# Editing an antibody Fv against a Pseudomonas helix-turn-helix regulator

The target is a helix-turn-helix transcriptional regulator from Pseudomonas: MKEITQRLREERKRLGLTQEELAIIGGVKVNAQSIYERGARVPNAIYLANIAKAGVDVLYVVTGKRTPCTATHKA

The starting Fv, numbered sequentially along each chain: VH: QVQLQESGAGLVKPSETLSLTCGVAGGSISRYDWSWIRQPPGKGLEWIGEIWRSGITQYNPSLKSRVTISVDTSKSQFSLKLSSVTAADTAVYYCAREMSSDDIPSGLDYWGQGTLVTVSS VL: DIQMTQSPSILSASVGDRVTITCRASQSIAGLLAWYQQKPGKAPTLVIYDATKLQSGVPSRFSGTESGTEFTLTISSLQPDDFATYYCQQGFMWHDTFGQGTKLEIK

Predicted starting complex, target first:
Amino acid sequence: MKEITQRLREERKRLGLTQEELAIIGGVKVNAQSIYERGARVPNAIYLANIAKAGVDVLYVVTGKRTPCTATHKA
Amino acid sequence: QVQLQESGAGLVKPSETLSLTCGVAGGSISRYDWSWIRQPPGKGLEWIGEIWRSGITQYNPSLKSRVTISVDTSKSQFSLKLSSVTAADTAVYYCAREMSSDDIPSGLDYWGQGTLVTVSS
Amino acid sequence: DIQMTQSPSILSASVGDRVTITCRASQSIAGLLAWYQQKPGKAPTLVIYDATKLQSGVPSRFSGTESGTEFTLTISSLQPDDFATYYCQQGFMWHDTFGQGTKLEIK
Repeated sequence: MKEITQRLREERKRLGLTQEELAIIGGVKVNAQSIYERGARVPNAIYLANIAKAGVDVLYVVTGKRTPCTATHKA
Repeated sequence: QVQLQESGAGLVKPSETLSLTCGVAGGSISRYDWSWIRQPPGKGLEWIGEIWRSGITQYNPSLKSRVTISVDTSKSQFSLKLSSVTAADTAVYYCAREMSSDDIPSGLDYWGQGTLVTVSS
Repeated sequence: DIQMTQSPSILSASVGDRVTITCRASQSIAGLLAWYQQKPGKAPTLVIYDATKLQSGVPSRFSGTESGTEFTLTISSLQPDDFATYYCQQGFMWHDTFGQGTKLEIK
């Protein structure tokens, strides 16, 4: 859980996004984004699919293994 | 202790714009997120939209093309405009505050008393 | 979109009864669920937030539970003041969704 939360925060910061901005992309309120980044709950698949569209490497977030190329939201 | 009070015209003609203001007393309007909710007579609650302390607005998709929510921090007020109204927009309109937590939760912890707006020729 | 399905629509009960009202979300909402009480002609008031946490000033006979996407509001011993309509609301997505309400009536 902490590993997912840390990688989610890393990806957000890598993309230069605030919690509010990533929450909007994820289709959730900022409090849900905070819950996910602090590890109180596991991100759901719909949220992960949404943030992947913005270039978050969701393979990395979930597994710790980066996509072999530059991550893209269309994968 | 926060107090919210809706104000505005109680009767609006079809095709015109419904306009309401929520006065916020006893709290810092810039430190919270604020919502509008409505309830048609005899029916359930419908979320209209909200304005975040950052200035970002979010609207119910079914109303999005007709809704504007704004804030005036100098007057400690936030407002609702709903354009092109029909009889289906007749409802009690509530303003409310989203709970602020550094940690987690949301819920509407303070509500105005509500104001009935009737759309009628 | 998240659909919130609330049941039952009407619940008849007597003072002293234990009652349970259920709200089911169509997807995970990370525990971001609130319960409101509304009496006729009045604004709703917050009862439970974050699925299980009791709002300040609400009697301890009220409680909330979460199991996956199923949420409950329980009143352990009904009082006359508790006859009202109850709504659940998800606060997970930025277009909030209320349940359709449960009217709790005196038997």

Every structure and outcome here is a model's prediction, not an experimental result.

## CDR-L3 and the target's G27 loop

The first variant makes the light-chain edit W94L. The tryptophan lies against target G27 and V28 and hydrogen-bonds to the G27 backbone. Predicted affinity goes up sharply, and this variant becomes the working design.

Leucine keeps both neighbours, reaches I24 on the adjoining target helix, and forms a backbone-to-backbone hydrogen bond with G27. The smaller, branched side chain probably lets the two loops settle together while adding a nonpolar contact.

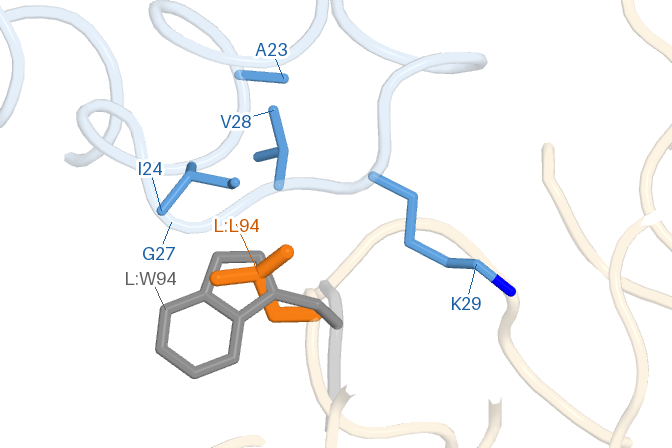
Light-chain W94L beside target I24, G27 and V28, with the old side chain gray, the new one orange and target residues blue. The close-ups each come from a single predicted structure, whose polar contacts are dashed; the description keeps to bonds found in a majority of the models.

## The heavy-chain loops and the target's helices

Heavy-chain I56R replaces a CDR-H2 isoleucine that rests on target E20 and I24. The computed verdict is neutral, so the working design keeps isoleucine. Arginine retains that packing and adds salt bridges to target E20 and E21. Their benefit may be cancelled by the cost of pulling charges away from water and fixing a flexible side chain in place.

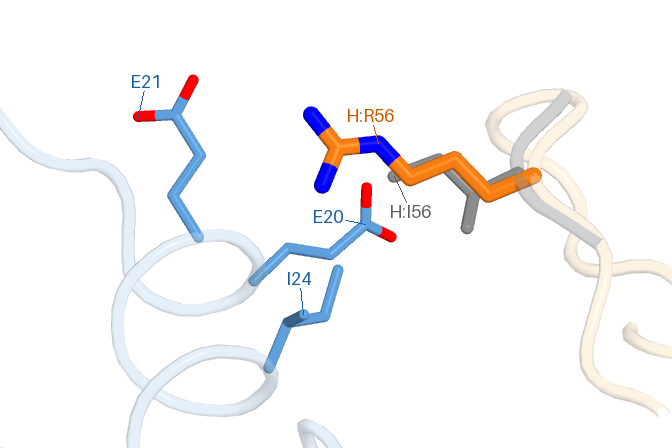
Heavy-chain I56R beside target E20, E21 and I24.

Heavy-chain S106T adds a methyl group to a CDR-H3 serine that only grazes target N31. Carrying it, the binder is expected to attach about as firmly as the working design, and serine stays. Threonine hydrogen-bonds to N31, but that bond may merely replace one to water.

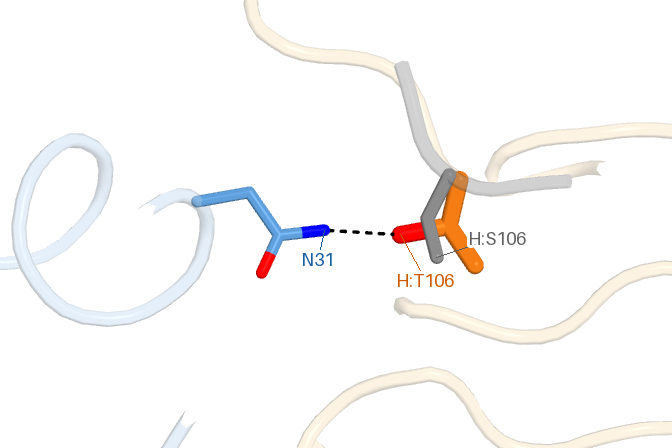
Heavy-chain S106T beside target N31.

Heavy-chain I56T puts a small polar residue in place of the isoleucine lying against target E20 and I24. The predicted effect on binding is neutral, and the edit is set aside. Threonine gives up the packing for a hydrogen bond to E20, apparently an even trade.

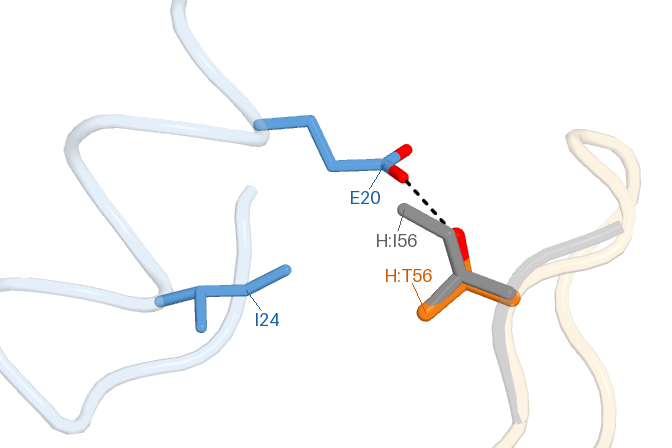
Heavy-chain I56T beside target E20 and I24.

Heavy-chain W52Y changes the CDR-H2 tryptophan that also covers target E20 and I24. Modelled binding is down against the working design, so tryptophan stays. Tyrosine touches the same two residues, so the contacts alone do not explain the loss. Tryptophan's broader double ring may cover them more fully.

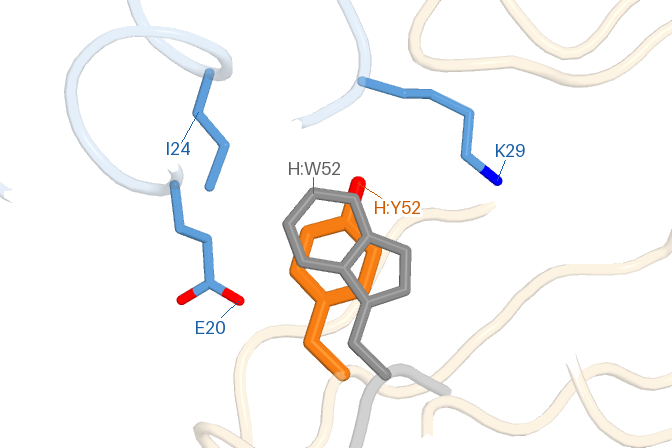
Heavy-chain W52Y with target E20, I24 and K29.

Heavy-chain D103E lengthens an acidic CDR-H3 side chain that just brushes target R38. The variant is predicted to bind on par with the working design and is not kept. Glutamate still only skims R38, suggesting that extra reach is not enough to pair these charges.

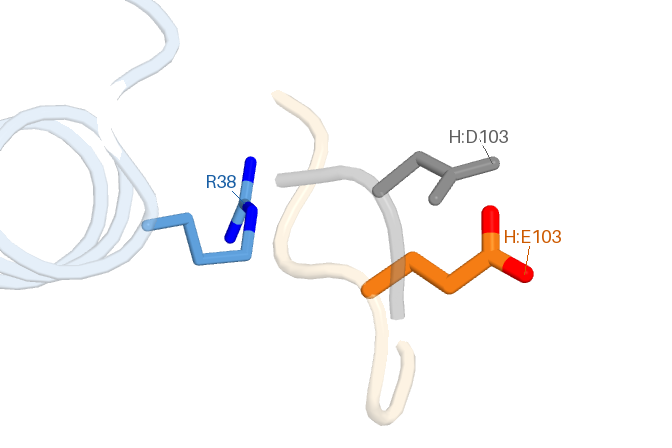
Heavy-chain D103E beside target R38.

## Around target K29

Light-chain M93S shortens a CDR-L3 methionine in faint contact with target G27, V28 and K29. Predicted affinity goes up, and the edit joins W94L in the working design.

Serine touches the same residues just as faintly, so the contacts offer no explanation. One possibility is that a small polar side chain helps the loop position its flanking residues, light-chain F92 and L94, both of which press on the target.

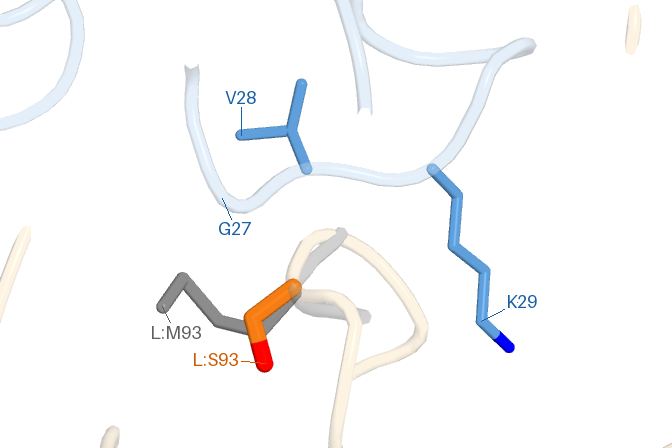
Light-chain M93S beside target G27, V28 and K29.

Heavy-chain E50Q removes the charge from a CDR-H2 glutamate that forms a salt bridge with target K29. The computed verdict is neutral, and glutamate stays. Glutamine hardly meets the lysine, while light-chain S93 gains a backbone hydrogen bond to it. That bond, together with the nearby negative charge of light-chain D96, may make up for the lost bridge.

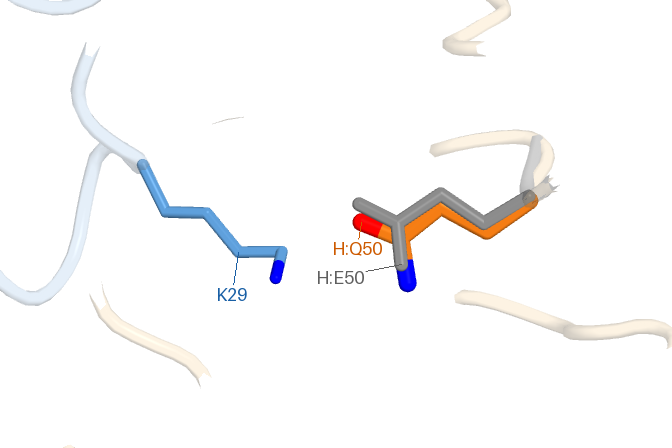
Heavy-chain E50Q beside target K29.

Light-chain L94Y replaces the leucine that contacts target I24, G27 and V28 and pairs its backbone with G27. Carrying tyrosine, the binder is predicted to attach far less firmly, so the working design keeps leucine.

Tyrosine holds on to V28 alone, and a new backbone hydrogen bond from heavy-chain P105 to target N31 does not compensate. Both aromatic residues tried here fare much worse than leucine, which suggests that the site suits a compact aliphatic shape.

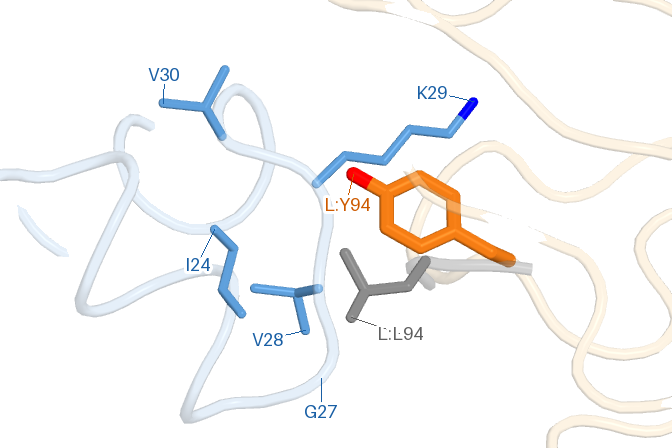
Light-chain L94Y with target I24, G27, V28 and K29.

Heavy-chain Q58N shortens a CDR-H2 glutamine that has no lasting contact with the target. The modelled effect is neutral, and the edit is dropped. Asparagine finds no partner either, which probably accounts for the result, although heavy-chain W52 now also leans on target K29.

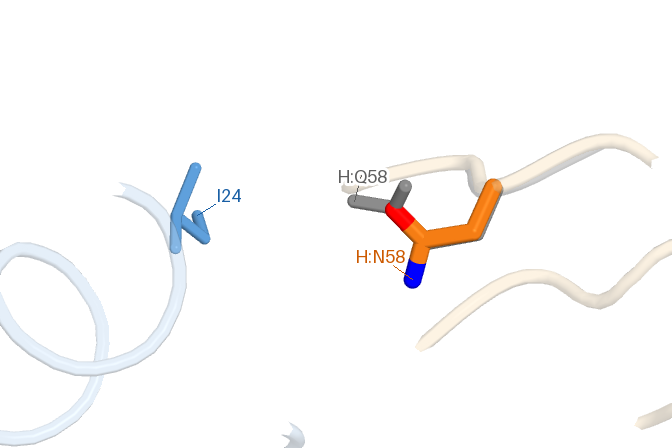
Heavy-chain Q58N with target I24.

Light-chain D96S replaces a CDR-L3 aspartate that is salt-bridged to target K29. Predicted binding is level with the working design, which keeps aspartate. Serine makes no consistent target contact. As with heavy-chain E50Q, one bridge seems dispensable, perhaps because other acidic residues remain near the lysine.

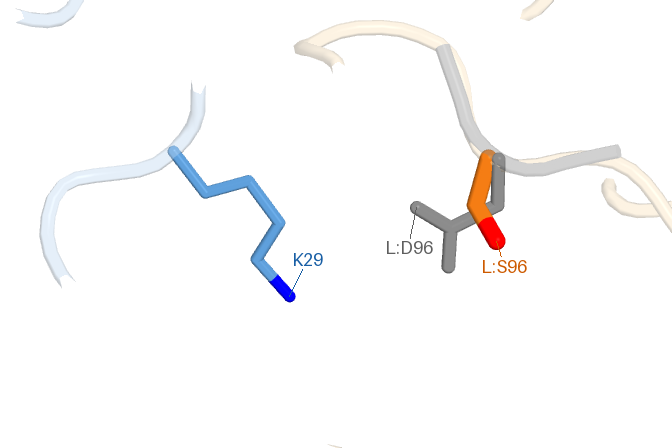
Light-chain D96S with target K29.

Heavy-chain E98R reverses the charge of a CDR-H3 glutamate that, in the working design, only grazes target K29. The variant is expected to bind about equally well and is not adopted.

Arginine brings a positive charge close to the lysine, and the salt bridge from heavy-chain E50 disappears. Meanwhile, heavy-chain I104 settles against target I35, and light-chain S93 gains a backbone hydrogen bond to K29. These gains may offset the less favorable charge arrangement.

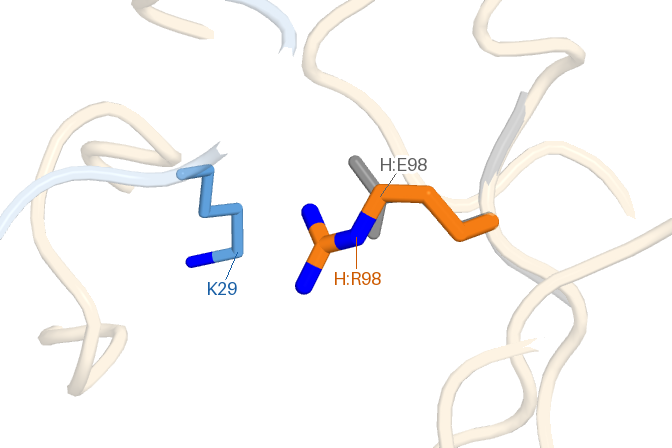
Heavy-chain E98R beside target K29.

## CDR-L1 and target I46

Light-chain Q27M replaces a glutamine lying at the fringe of target N44 and I46. Predicted affinity stays about the same, as does the working design. Methionine rests against I46, a reasonable nonpolar pairing, but it perhaps buries too little surface to matter.

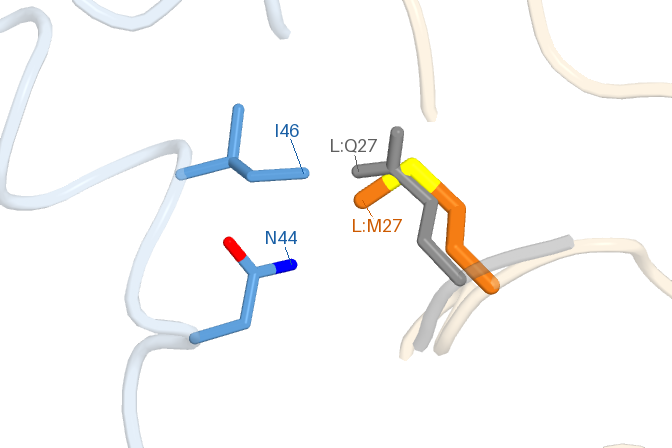
Light-chain Q27M beside target N44 and I46.

## CDR-H2 and target E20 and I24

Heavy-chain W52F puts a single nonpolar ring in place of the tryptophan over target E20 and I24. The computed verdict is a loss, and tryptophan stays. Phenylalanine keeps I24 but loses E20. Since tyrosine also falls short while touching both, the size of the ring system is the likelier common cause.

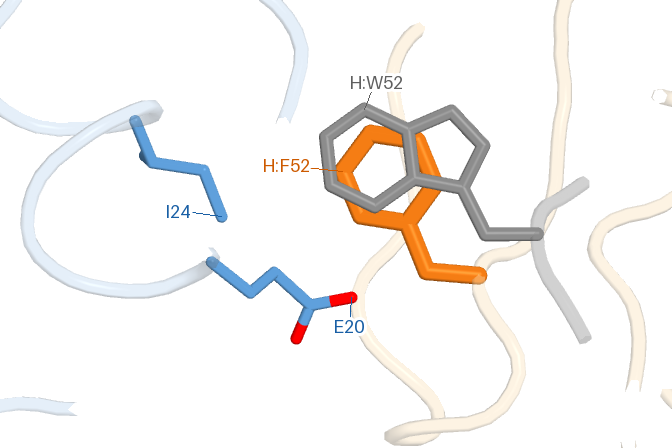
Heavy-chain W52F beside target E20 and I24.

Heavy-chain I56T comes up again, now with light-chain M93S in place and the isoleucine still against target E20 and I24. The binder is predicted to attach with about equal firmness, so isoleucine remains. Threonine once more exchanges packing for a hydrogen bond to E20, which suggests that this position accepts either kind of contact.

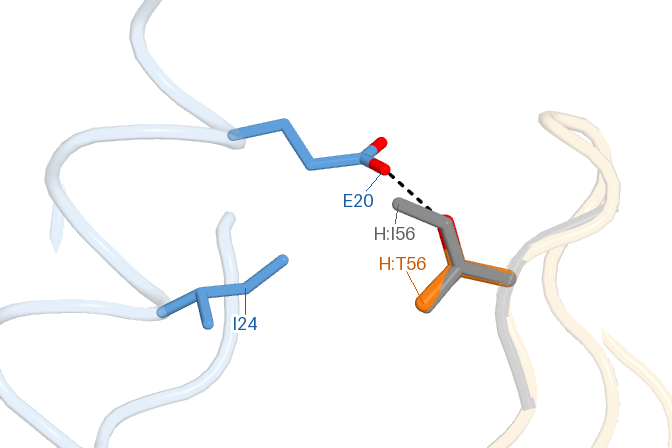
Heavy-chain I56T with target E20 and I24.

## CDR-L3 beside target K29 and N31

Light-chain G91Y adds a large ring where glycine only skims target K29 and N31. The predicted effect is neutral, and glycine stays.

Tyrosine itself scarcely meets K29. Elsewhere, heavy-chain W52 leans on that lysine, light-chain S93 forms a backbone hydrogen bond to it, and heavy-chain P105 forms one to target N31. The interface seems to adjust around the ring, though the contacts do not show why these additions bring no net gain.

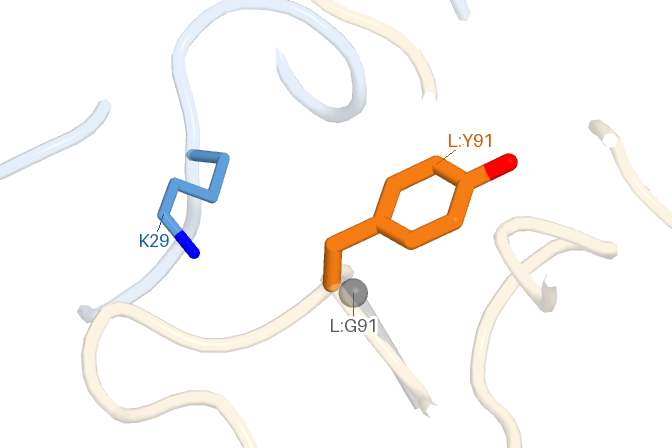
Light-chain G91Y beside target K29.

## The whole interface

The best design carries light-chain W94L and M93S and is predicted to bind far better than the start, with a confidently modelled interface: VH: QVQLQESGAGLVKPSETLSLTCGVAGGSISRYDWSWIRQPPGKGLEWIGEIWRSGITQYNPSLKSRVTISVDTSKSQFSLKLSSVTAADTAVYYCAREMSSDDIPSGLDYWGQGTLVTVSS VL: DIQMTQSPSILSASVGDRVTITCRASQSIAGLLAWYQQKPGKAPTLVIYDATKLQSGVPSRFSGTESGTEFTLTISSLQPDDFATYYCQQGFSLHDTFGQGTKLEIK

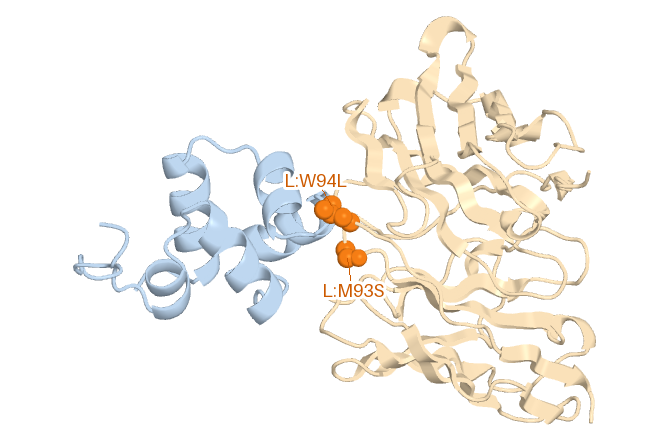
The final complex, with the target pale blue, the binder pale orange and the side chains from light-chain W94L and M93S as orange spheres.

The predictions favor a close fit between CDR-L3 and the target's G27 to K29 loop. Light-chain position 94 does best with leucine, which reaches target I24 and pairs its backbone with G27. Beside it, serine is preferred to methionine at position 93. On the heavy chain, position 52 favors tryptophan's broad ring over target E20 and I24, while position 56 accepts isoleucine, threonine or arginine. Heavy-chain E50 and light-chain D96 supply negative charge for target K29. Either can be neutralized alone at little predicted cost, but replacing both is untested.

Other contacts appear in the final model but are never varied, so their importance is unknown. Nonpolar light-chain F92 and L32 and heavy-chain I104 cover the target helix from N31 to Y36. Light-chain A30 and E66 meet target R41, light-chain S28 hydrogen-bonds to target N44, and heavy-chain S54 does so to target E20.

The predictions argue against tryptophan or tyrosine at light-chain 94 and against smaller rings at heavy-chain 52. They also give little reward for an extra salt bridge or hydrogen bond on its own, which suggests that this target cares most about side-chain shape around I24 and its adjoining loop.